# Side-chain chemistry of a nanobody interface with a Rap1a domain protein

A largely helical surface that mixes aromatic rings, histidines and charges of both signs poses a chemical problem: a binder must cover the nonpolar patches while supplying partners for the polar groups it takes out of water. Here that surface belongs to a Rap1a immunity protein domain-containing protein from Methylobacteriaceae, and the binder is a 124-residue nanobody. All structures and effects on binding are computed, not measured.

Target sequence: MMKPTAALLFLGLAVPAQAQVTKIVGIGASPCSRFNQDIGEAPAKERDYLAWAQGFMSGALIRAPEGVDGGLDLTPSSMPLNAQADFLRSFCTKRPDLDFMDAVHALYRHLRTLQTL

Starting nanobody: EVQLVESGGGLVQPGGSLRLSCAASRFTIDNYDMYWVRQAPGKGLEWVSEILWFGDTTKYPDSVKGRFTISRDNAKNTLYLQMNSLRPEDTAVYYCAAQSPRSIYPSVDNFDYRGQGTLVTVSS

Structure prediction before any mutation:
Amino acid sequence: MMKPTAALLFLGLAVPAQAQVTKIVGIGASPCSRFNQDIGEAPAKERDYLAWAQGFMSGALIRAPEGVDGGLDLTPSSMPLNAQADFLRSFCTKRPDLDFMDAVHALYRHLRTLQTL
Amino acid sequence: EVQLVESGGGLVQPGGSLRLSCAASRFTIDNYDMYWVRQAPGKGLEWVSEILWFGDTTKYPDSVKGRFTISRDNAKNTLYLQMNSLRPEDTAVYYCAAQSPRSIYPSVDNFDYRGQGTLVTVSS
């Protein structure tokens, strides 16, 4: 059973303005409003967004810190791909002001909550 | 600056109940995953409850499941912890904490924000 592990570090830092930001690429870098427009106009495009989401989450698993997300199932029977697509659509309908990547972050965290053990 | 301020702690007898509150300022809690964590005397920080910002999914460790309930009121920008059937081992300083959606990995030692804490003592 995977649970958050406690530590005492508190990061109450004042963060200065950053001169450099990480650029996310590909179709998943789109705002939710663009995702909504795209799938409304051409529903088949959703497949491209889902592929991007799966790639992103697989990459997050590969880069997870030691002891984090070990054994996380990105395709659990309790949330098959069509249910994952429903999740992403619901997120972007509720928050068209956010990015599709934010929906994928939320999905990854949600899948973590479904992990038994 | 962002602030999380806990209140509602105190002395309570075993079997009693308390409701903790955490008022947030300078950010809206509806955009964050929110947590209660606690630190018992002489021990490390322990996760107690989690409420995800999307869909309000909640999760609890076995030690408190069924006794504690996390909730939030986004209109009041306030997080709550209802603690029932309290036990002496629940004695701790309780902190509320926030982690932004941009943080994909869980870690109680790397919250974006954590309050100063409120003491709960369960003793006869």

Numbering is sequential along each chain and follows no antibody scheme. Each candidate is built from, and compared with, the current lead, the best design so far.

## CDR3 and its neighbouring loops

The model predicts that I104T strengthens the interface. In CDR3, binder Ile104 rests against target Tyr108 and forms a backbone hydrogen bond to target Arg112. Threonine keeps both contacts and adds a hydrogen bond to target His105, while binder Lys59 and Tyr105 gain packing against target Thr116 and Tyr108, respectively. Threonine probably suits this partly polar site because it retains a branched shape while offering a hydroxyl. This candidate becomes the current lead.

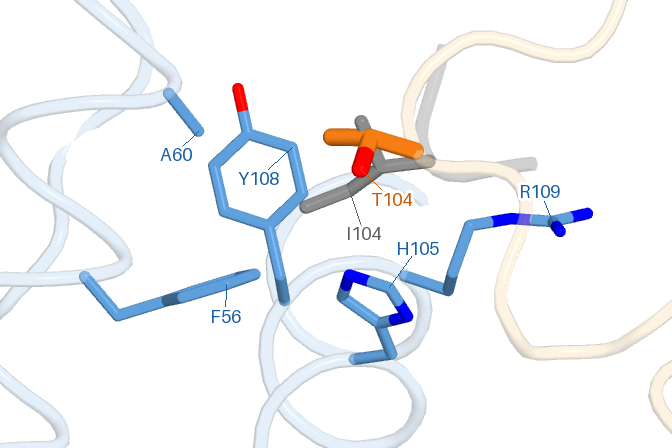
I104T, with the old side chain in gray, the new one in orange, and target residues including His105 and Tyr108 in blue. Throughout, dashed lines are the polar contacts of just the one model drawn; a bond that most other predictions lack is treated as absent in the text.

Once S103R+T104I+P106A is in the sequence, affinity is expected to be lower. In the current lead, binder Ser103 bonds through its backbone to target Arg109, which binder Pro106 also touches. The candidate has no reliable modelled pose, but isoleucine at 104 lacks the hydroxyl to bond with target His105. That reversal is a plausible cause, although it is not isolated here.

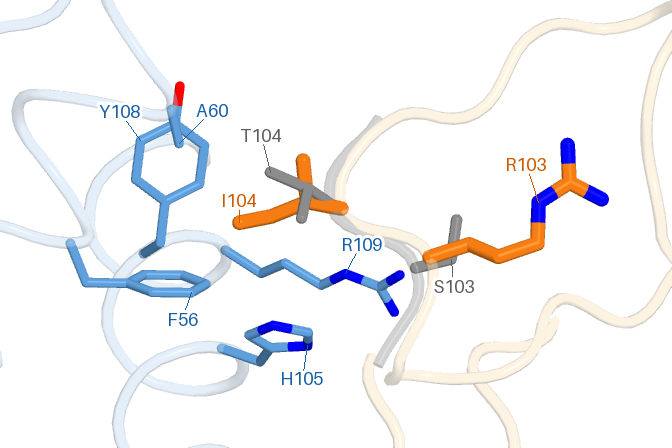
T104I and S103R near target His105, Tyr108 and Arg109.

Carrying R102L+D109W, the binder forms a predicted interaction far weaker than that of the current lead. Binder Arg102 makes a salt bridge with target Asp102, which leucine cannot replace. Binder Asp109 has no persistent target contact, though a bulky tryptophan could disturb the loop. With no dependable structure for the candidate, both explanations are inferences.

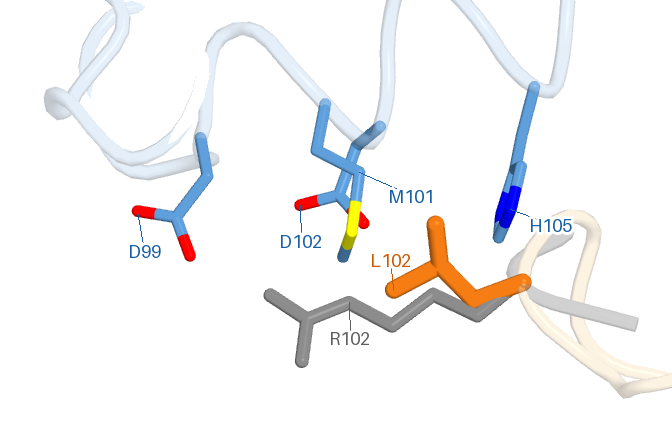
R102L laid onto the earlier design's pose, beside target Asp99, Met101, Asp102 and His105.

Against the current lead, D33Y+Y105F is predicted to make a much poorer binder. Binder Asp33 in CDR1 pairs with the charge of target Arg109. Binder Tyr105 lies against target Ala60, Ala64, Pro65, Val68 and Tyr108, and hydrogen bonds to the Ala60 backbone. The new arrangement is uncertain, but losing the carboxylate, the phenolic hydroxyl or both could explain the decline.

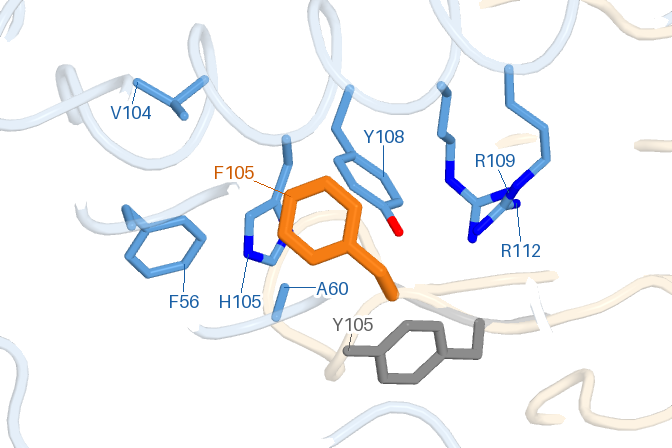
Y105F with target residues including Phe56, Ala60 and Tyr108.

According to the model, L52N+R102Y greatly weakens the interface. Binder Leu52 in CDR2 contacts target Thr113, and asparagine offers less nonpolar surface for that role. Tyrosine at binder position 102 retains bulk but has no charge to pair with target Asp102. The candidate cannot be placed with confidence, and either change may contribute.

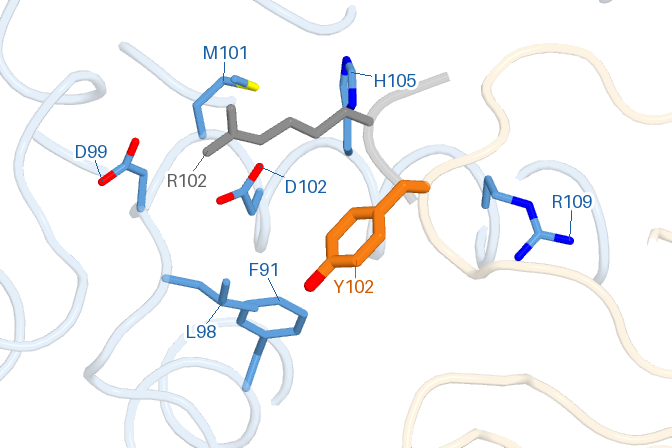
R102Y among target residues including Asp99, Met101, Asp102 and His105.

With S103G+Y105V in the sequence, predicted affinity is far lower. Glycine could in principle keep the backbone bond from binder position 103 to target Arg109, but it makes the loop more flexible. Valine has neither the reach nor the hydroxyl with which binder Tyr105 engages target Ala60. No trustworthy pose is available to distinguish these effects.

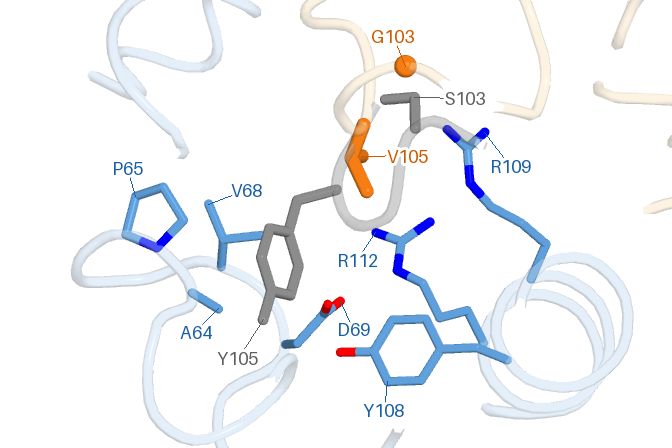
Y105V and S103G with target Ala64, Pro65, Val68 and Arg109.

The binder carrying T58Y+Y105Q forms a much weaker modelled interaction than the current lead. Binder Thr58 only grazes target Thr113, so it has little contact to lose, though tyrosine might crowd the site. Glutamine at binder position 105 can hydrogen bond but lacks a ring to cover target Ala64, Pro65 and Val68. Lost packing is a reasonable explanation, but the new contacts are unresolved.

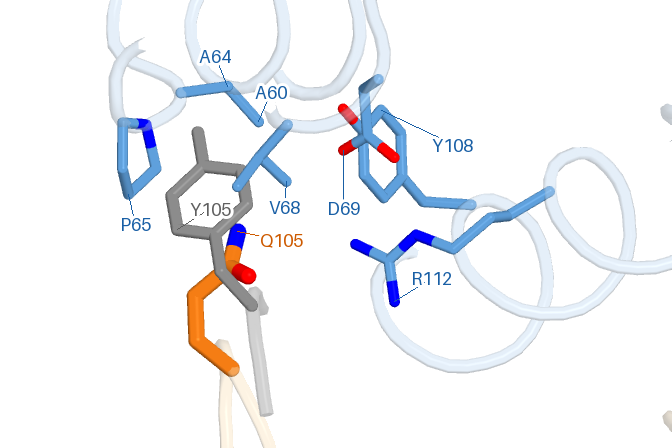
Y105Q beside target Ala60, Ala64, Pro65 and Val68.

Relative to the current lead, L52I+F54M+Y105N is predicted to bind far more poorly. Binder Phe54 sits against target Phe87, Ser90, Phe91 and Lys94, so this candidate removes aromatic rings from both CDR2 and CDR3. It also shifts the side-chain branch facing target Thr113. No clear pose emerges, and the loss cannot be assigned to one substitution. The current lead still carries only I104T.

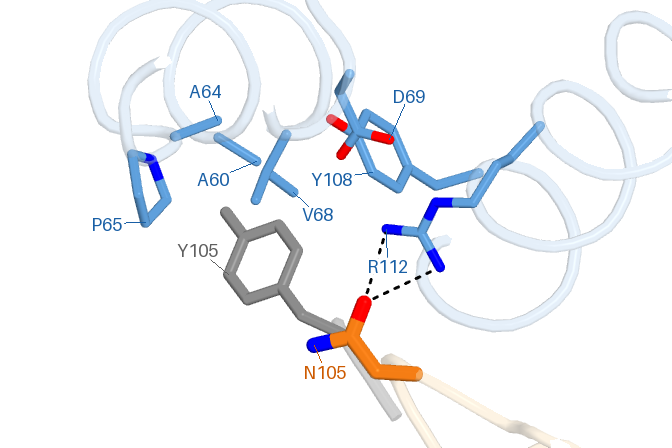
Y105N with target Ala60, Pro65, Val68 and Tyr108.

## Around target Arg109, His110 and Arg112

The model indicates that T57S+S103R strengthens the interface. Binder Ser57 keeps threonine's contact with target Thr113 and adds a hydrogen bond to target His110, perhaps because its hydroxyl turns more freely without the methyl group. Binder Arg103 preserves the backbone bond to target Arg109.

Elsewhere, binder Lys59 trades packing against target Thr116 for a hydrogen bond to the target Arg112 backbone. Binder Pro106 gains contact with that arginine, and binder Tyr105 loses contact with target Tyr108. Both substitutions enter the current lead, with their separate contributions unknown.

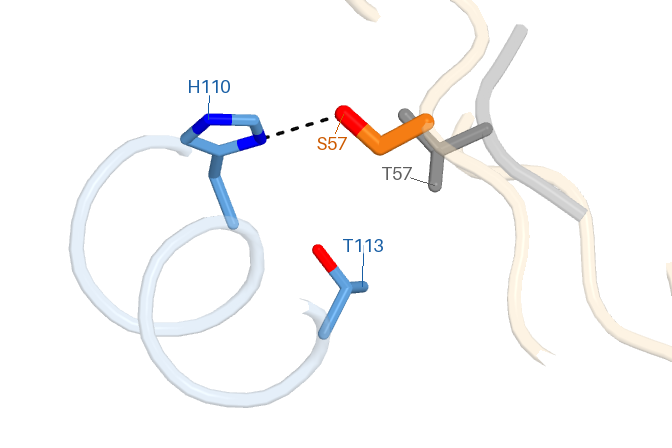
T57S beside target His110 and Thr113.

Once P106Q is introduced, affinity is expected to fall sharply. Binder Pro106 lies against target Arg112 and restricts the backbone next to binder Tyr105. Glutamine is longer, polar and more flexible, so it may fit poorly or unsettle the loop, although the model gives no reliable geometry to confirm this.

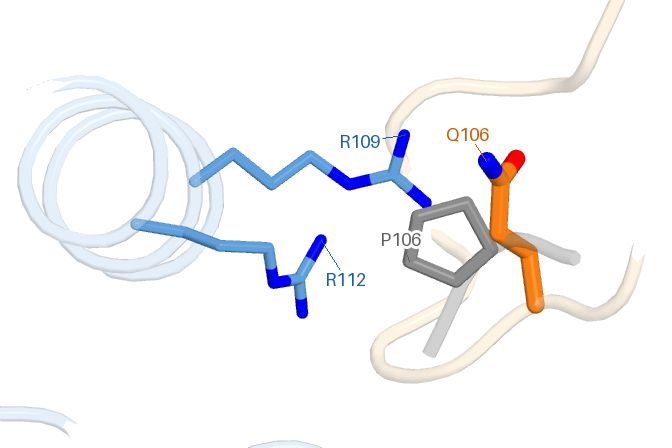
P106Q near target Arg109 and Arg112.

Carrying R103N, the binder forms a predicted interaction that roughly matches that of the current lead. Asparagine makes the same backbone bond to target Arg109 as arginine and serine, suggesting that the main chain matters most here. Binder Glu50 gains a salt bridge with target Arg109, while binder Phe54 and Pro106 lose contact with target Ser90 and Arg112, respectively. The current lead keeps Arg103.

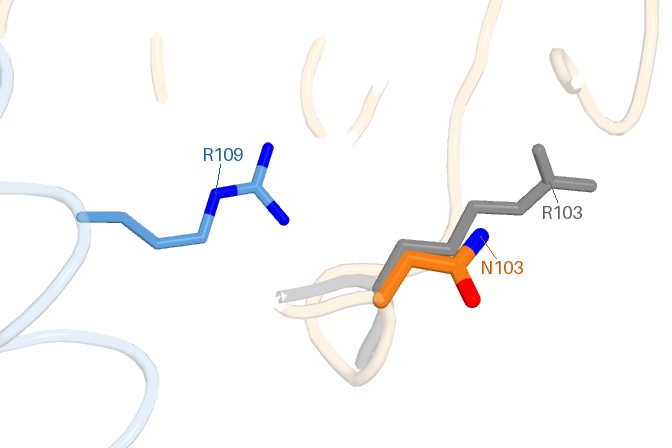
R103N beside target Arg109.

Against the current lead, G55S+S100G+P106A is predicted to give a better binder. Binder positions 55 and 100 have no lasting target contact beforehand. Now Ser55 touches and hydrogen bonds to target His110, and Gly100 forms a backbone bond to target Arg109. Binder Ala106 only brushes target Arg112, so proline is dispensable in this combination, and the P106Q result may reflect glutamine's size or polarity.

Binder Glu50 and Lys59 also gain hydrogen bonds to target Thr113 and the Gln115 backbone, respectively, and binder Arg102 meets target Met101. Binder Asn31 loses its bond to target Arg95, and binder Phe54 its contact with target Ser90. The three substitutions are carried forward together, and none can be credited alone.

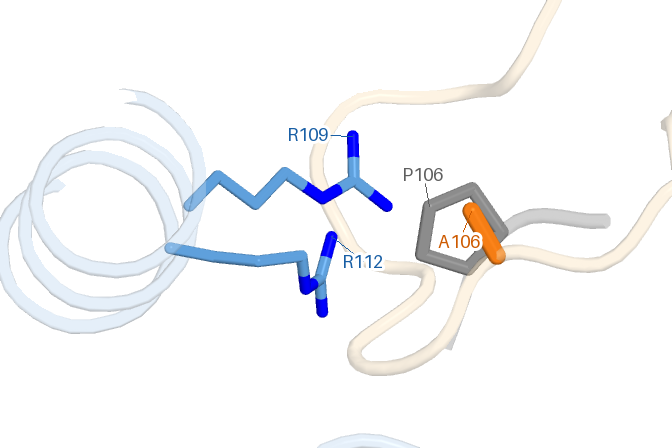
P106A with target Arg109 and Arg112.

## CDR2 and the central residues of CDR3

In the model, F54D+R102V severely weakens the interface. Aspartate puts a charge where binder Phe54 meets target Phe87, Phe91 and Lys94. Valine removes the charge with which binder Arg102 now bridges target Asp99 and Asp102. Both changes appear mismatched to their surroundings, though the candidate's binding geometry is undetermined.

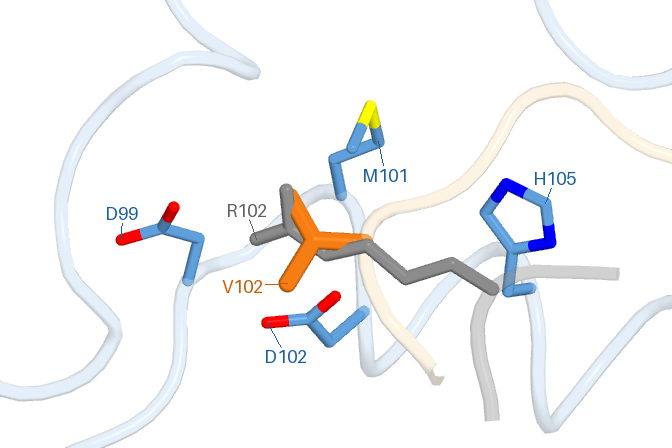
R102V with target Asp99, Met101, Asp102 and His105.

With F54Y+T104S in place, computed affinity is much lower. Binder Tyr54 still contacts target Phe87 and Phe91, exchanges target Lys94 for Ala106, and hydrogen bonds to the Phe91 backbone. Binder Ser104 keeps the backbone bond to target Arg112 but loses the bond to target His105 and the packing against target Tyr108. Binder Glu50 also loses its bond to target Thr113. Threonine's methyl group may both pack and orient the hydroxyl, but F54Y could share responsibility for the decline.

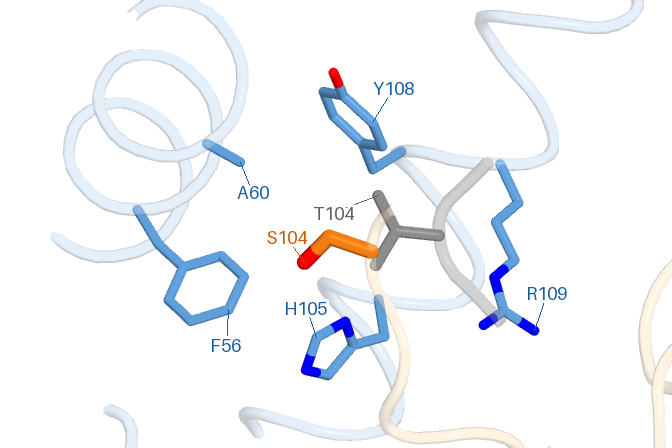
T104S among target Phe56, Ala60, His105, Tyr108 and Arg109.

Bearing E50S+L52D, the binder is predicted to interact far more weakly than the current lead. Serine is probably too short to reproduce the bond from binder Glu50 to target Thr113. Binder Leu52 nestles against target Arg109, His110 and Thr113, where aspartate may be costly to remove from water despite the nearby positive charge. No convincing pose is available to test either idea.

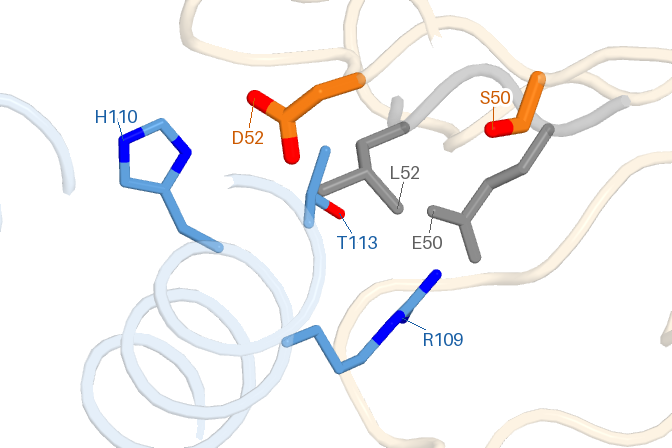
L52D and E50S beside target Arg109, His110 and Thr113.

Compared with the current lead, K59N+R102K is expected to yield a far poorer binder. Binder Lys59 reaches the backbone of target Arg112 and Gln115, a span that asparagine may not cover. Lysine at binder position 102 keeps the positive charge but lacks arginine's broad guanidinium group for engaging target Asp99 and Asp102. Reach and shape may therefore matter, although the pose is uncertain and neither substitution is isolated.

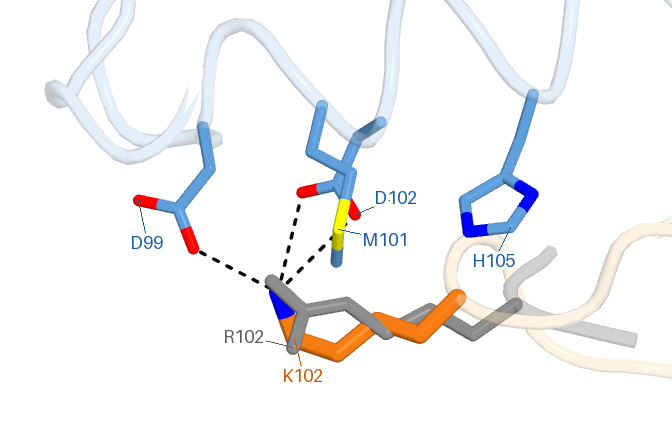
R102K near target Asp99, Met101, Asp102 and His105.

## The flanks and tip of CDR3

The model predicts that Q99N+S107T strengthens the interface. Shortening binder Gln99 removes a marginal contact with target Arg109, while binder Thr107 lightly touches target Val68 where serine has no consistent contact. These small differences do not explain the gain. Both substitutions join the current lead.

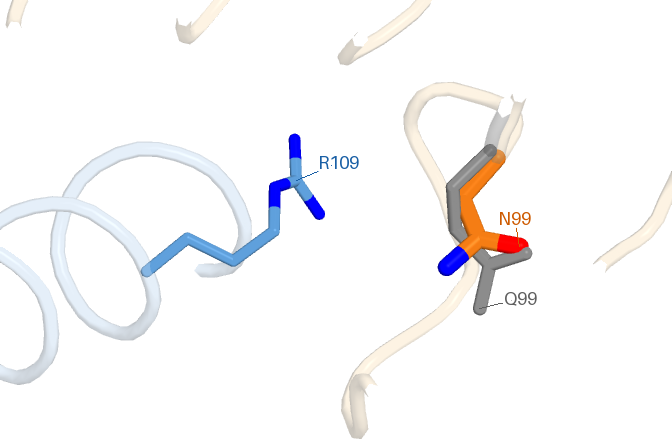
Q99N near target Arg109.

Once P101W+Y105V is in the sequence, affinity is predicted to drop steeply. Binder Pro101 only skims target His105 and Arg109, but tryptophan adds bulk and removes a backbone constraint. Valine again takes away the ring and hydroxyl that binder Tyr105 presents to the patch around target Ala60. Either change could be responsible, and the model settles on no dependable pose.

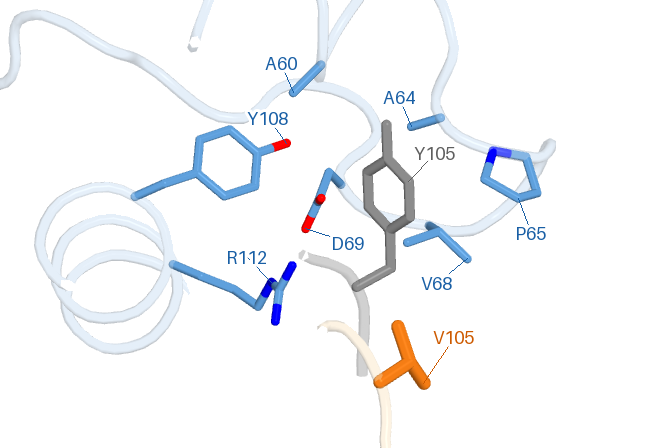
Y105V beside target Ala60, Ala64, Pro65 and Val68.

## The complete interface

The best design carries G55S+T57S+Q99N+S100G+S103R+I104T+P106A+S107T. It is predicted to bind far better than the starting nanobody, with moderate confidence in the modelled interface.

Final nanobody: EVQLVESGGGLVQPGGSLRLSCAASRFTIDNYDMYWVRQAPGKGLEWVSEILWFSDSTKYPDSVKGRFTISRDNAKNTLYLQMNSLRPEDTAVYYCAANGPRRTYATVDNFDYRGQGTLVTVSS

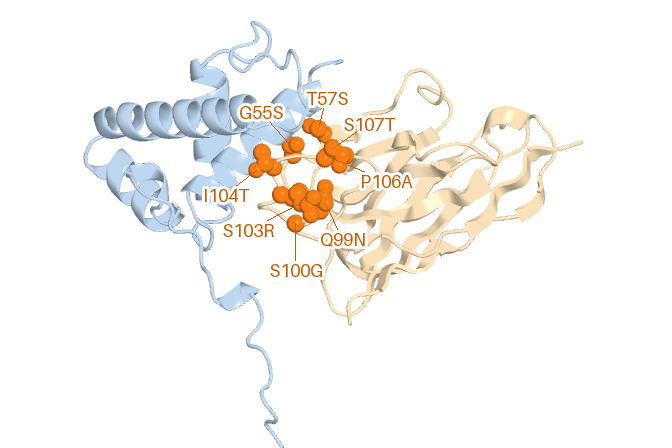
The final complex, with the target in pale blue, the binder in pale orange, and side chains that differ from the start as orange spheres.

The predictions favor aromatic side chains over the target's nonpolar patches. Binder Trp53 and Phe54 together cover target Phe87, Phe91 and Leu98, while binder Tyr105 covers target Ala60, Ala64, Pro65 and Val68 and bonds to the Ala60 backbone. Binder Leu52 supplies aliphatic packing against target Arg109, His110 and Thr113. Complementary charges come from binder Asp33, facing target Arg109, and binder Arg102, facing target Asp99 and Asp102.

Along the target helix spanning His105 to Thr113, the predictions favor small hydroxyl-bearing residues. Binder Thr104, which bonds to target His105 and rests against target Tyr108, has the clearest support because its gain appears in isolation. Binder Ser55 and Ser57 both bond to target His110, though each arrives with other substitutions. The longer binder Glu50 and Lys59 reach target Thr113 and the nearby backbone. Binder position 103 works through its main chain and accepts either arginine or asparagine.

The predictions disfavor glutamine at binder position 106, as well as every candidate that replaces binder Leu52, Phe54, Arg102 or Tyr105, although those four are only ever changed in combination. They favor preserving these packing and charged residues while adding small hydrogen-bonding groups opposite the target's histidines.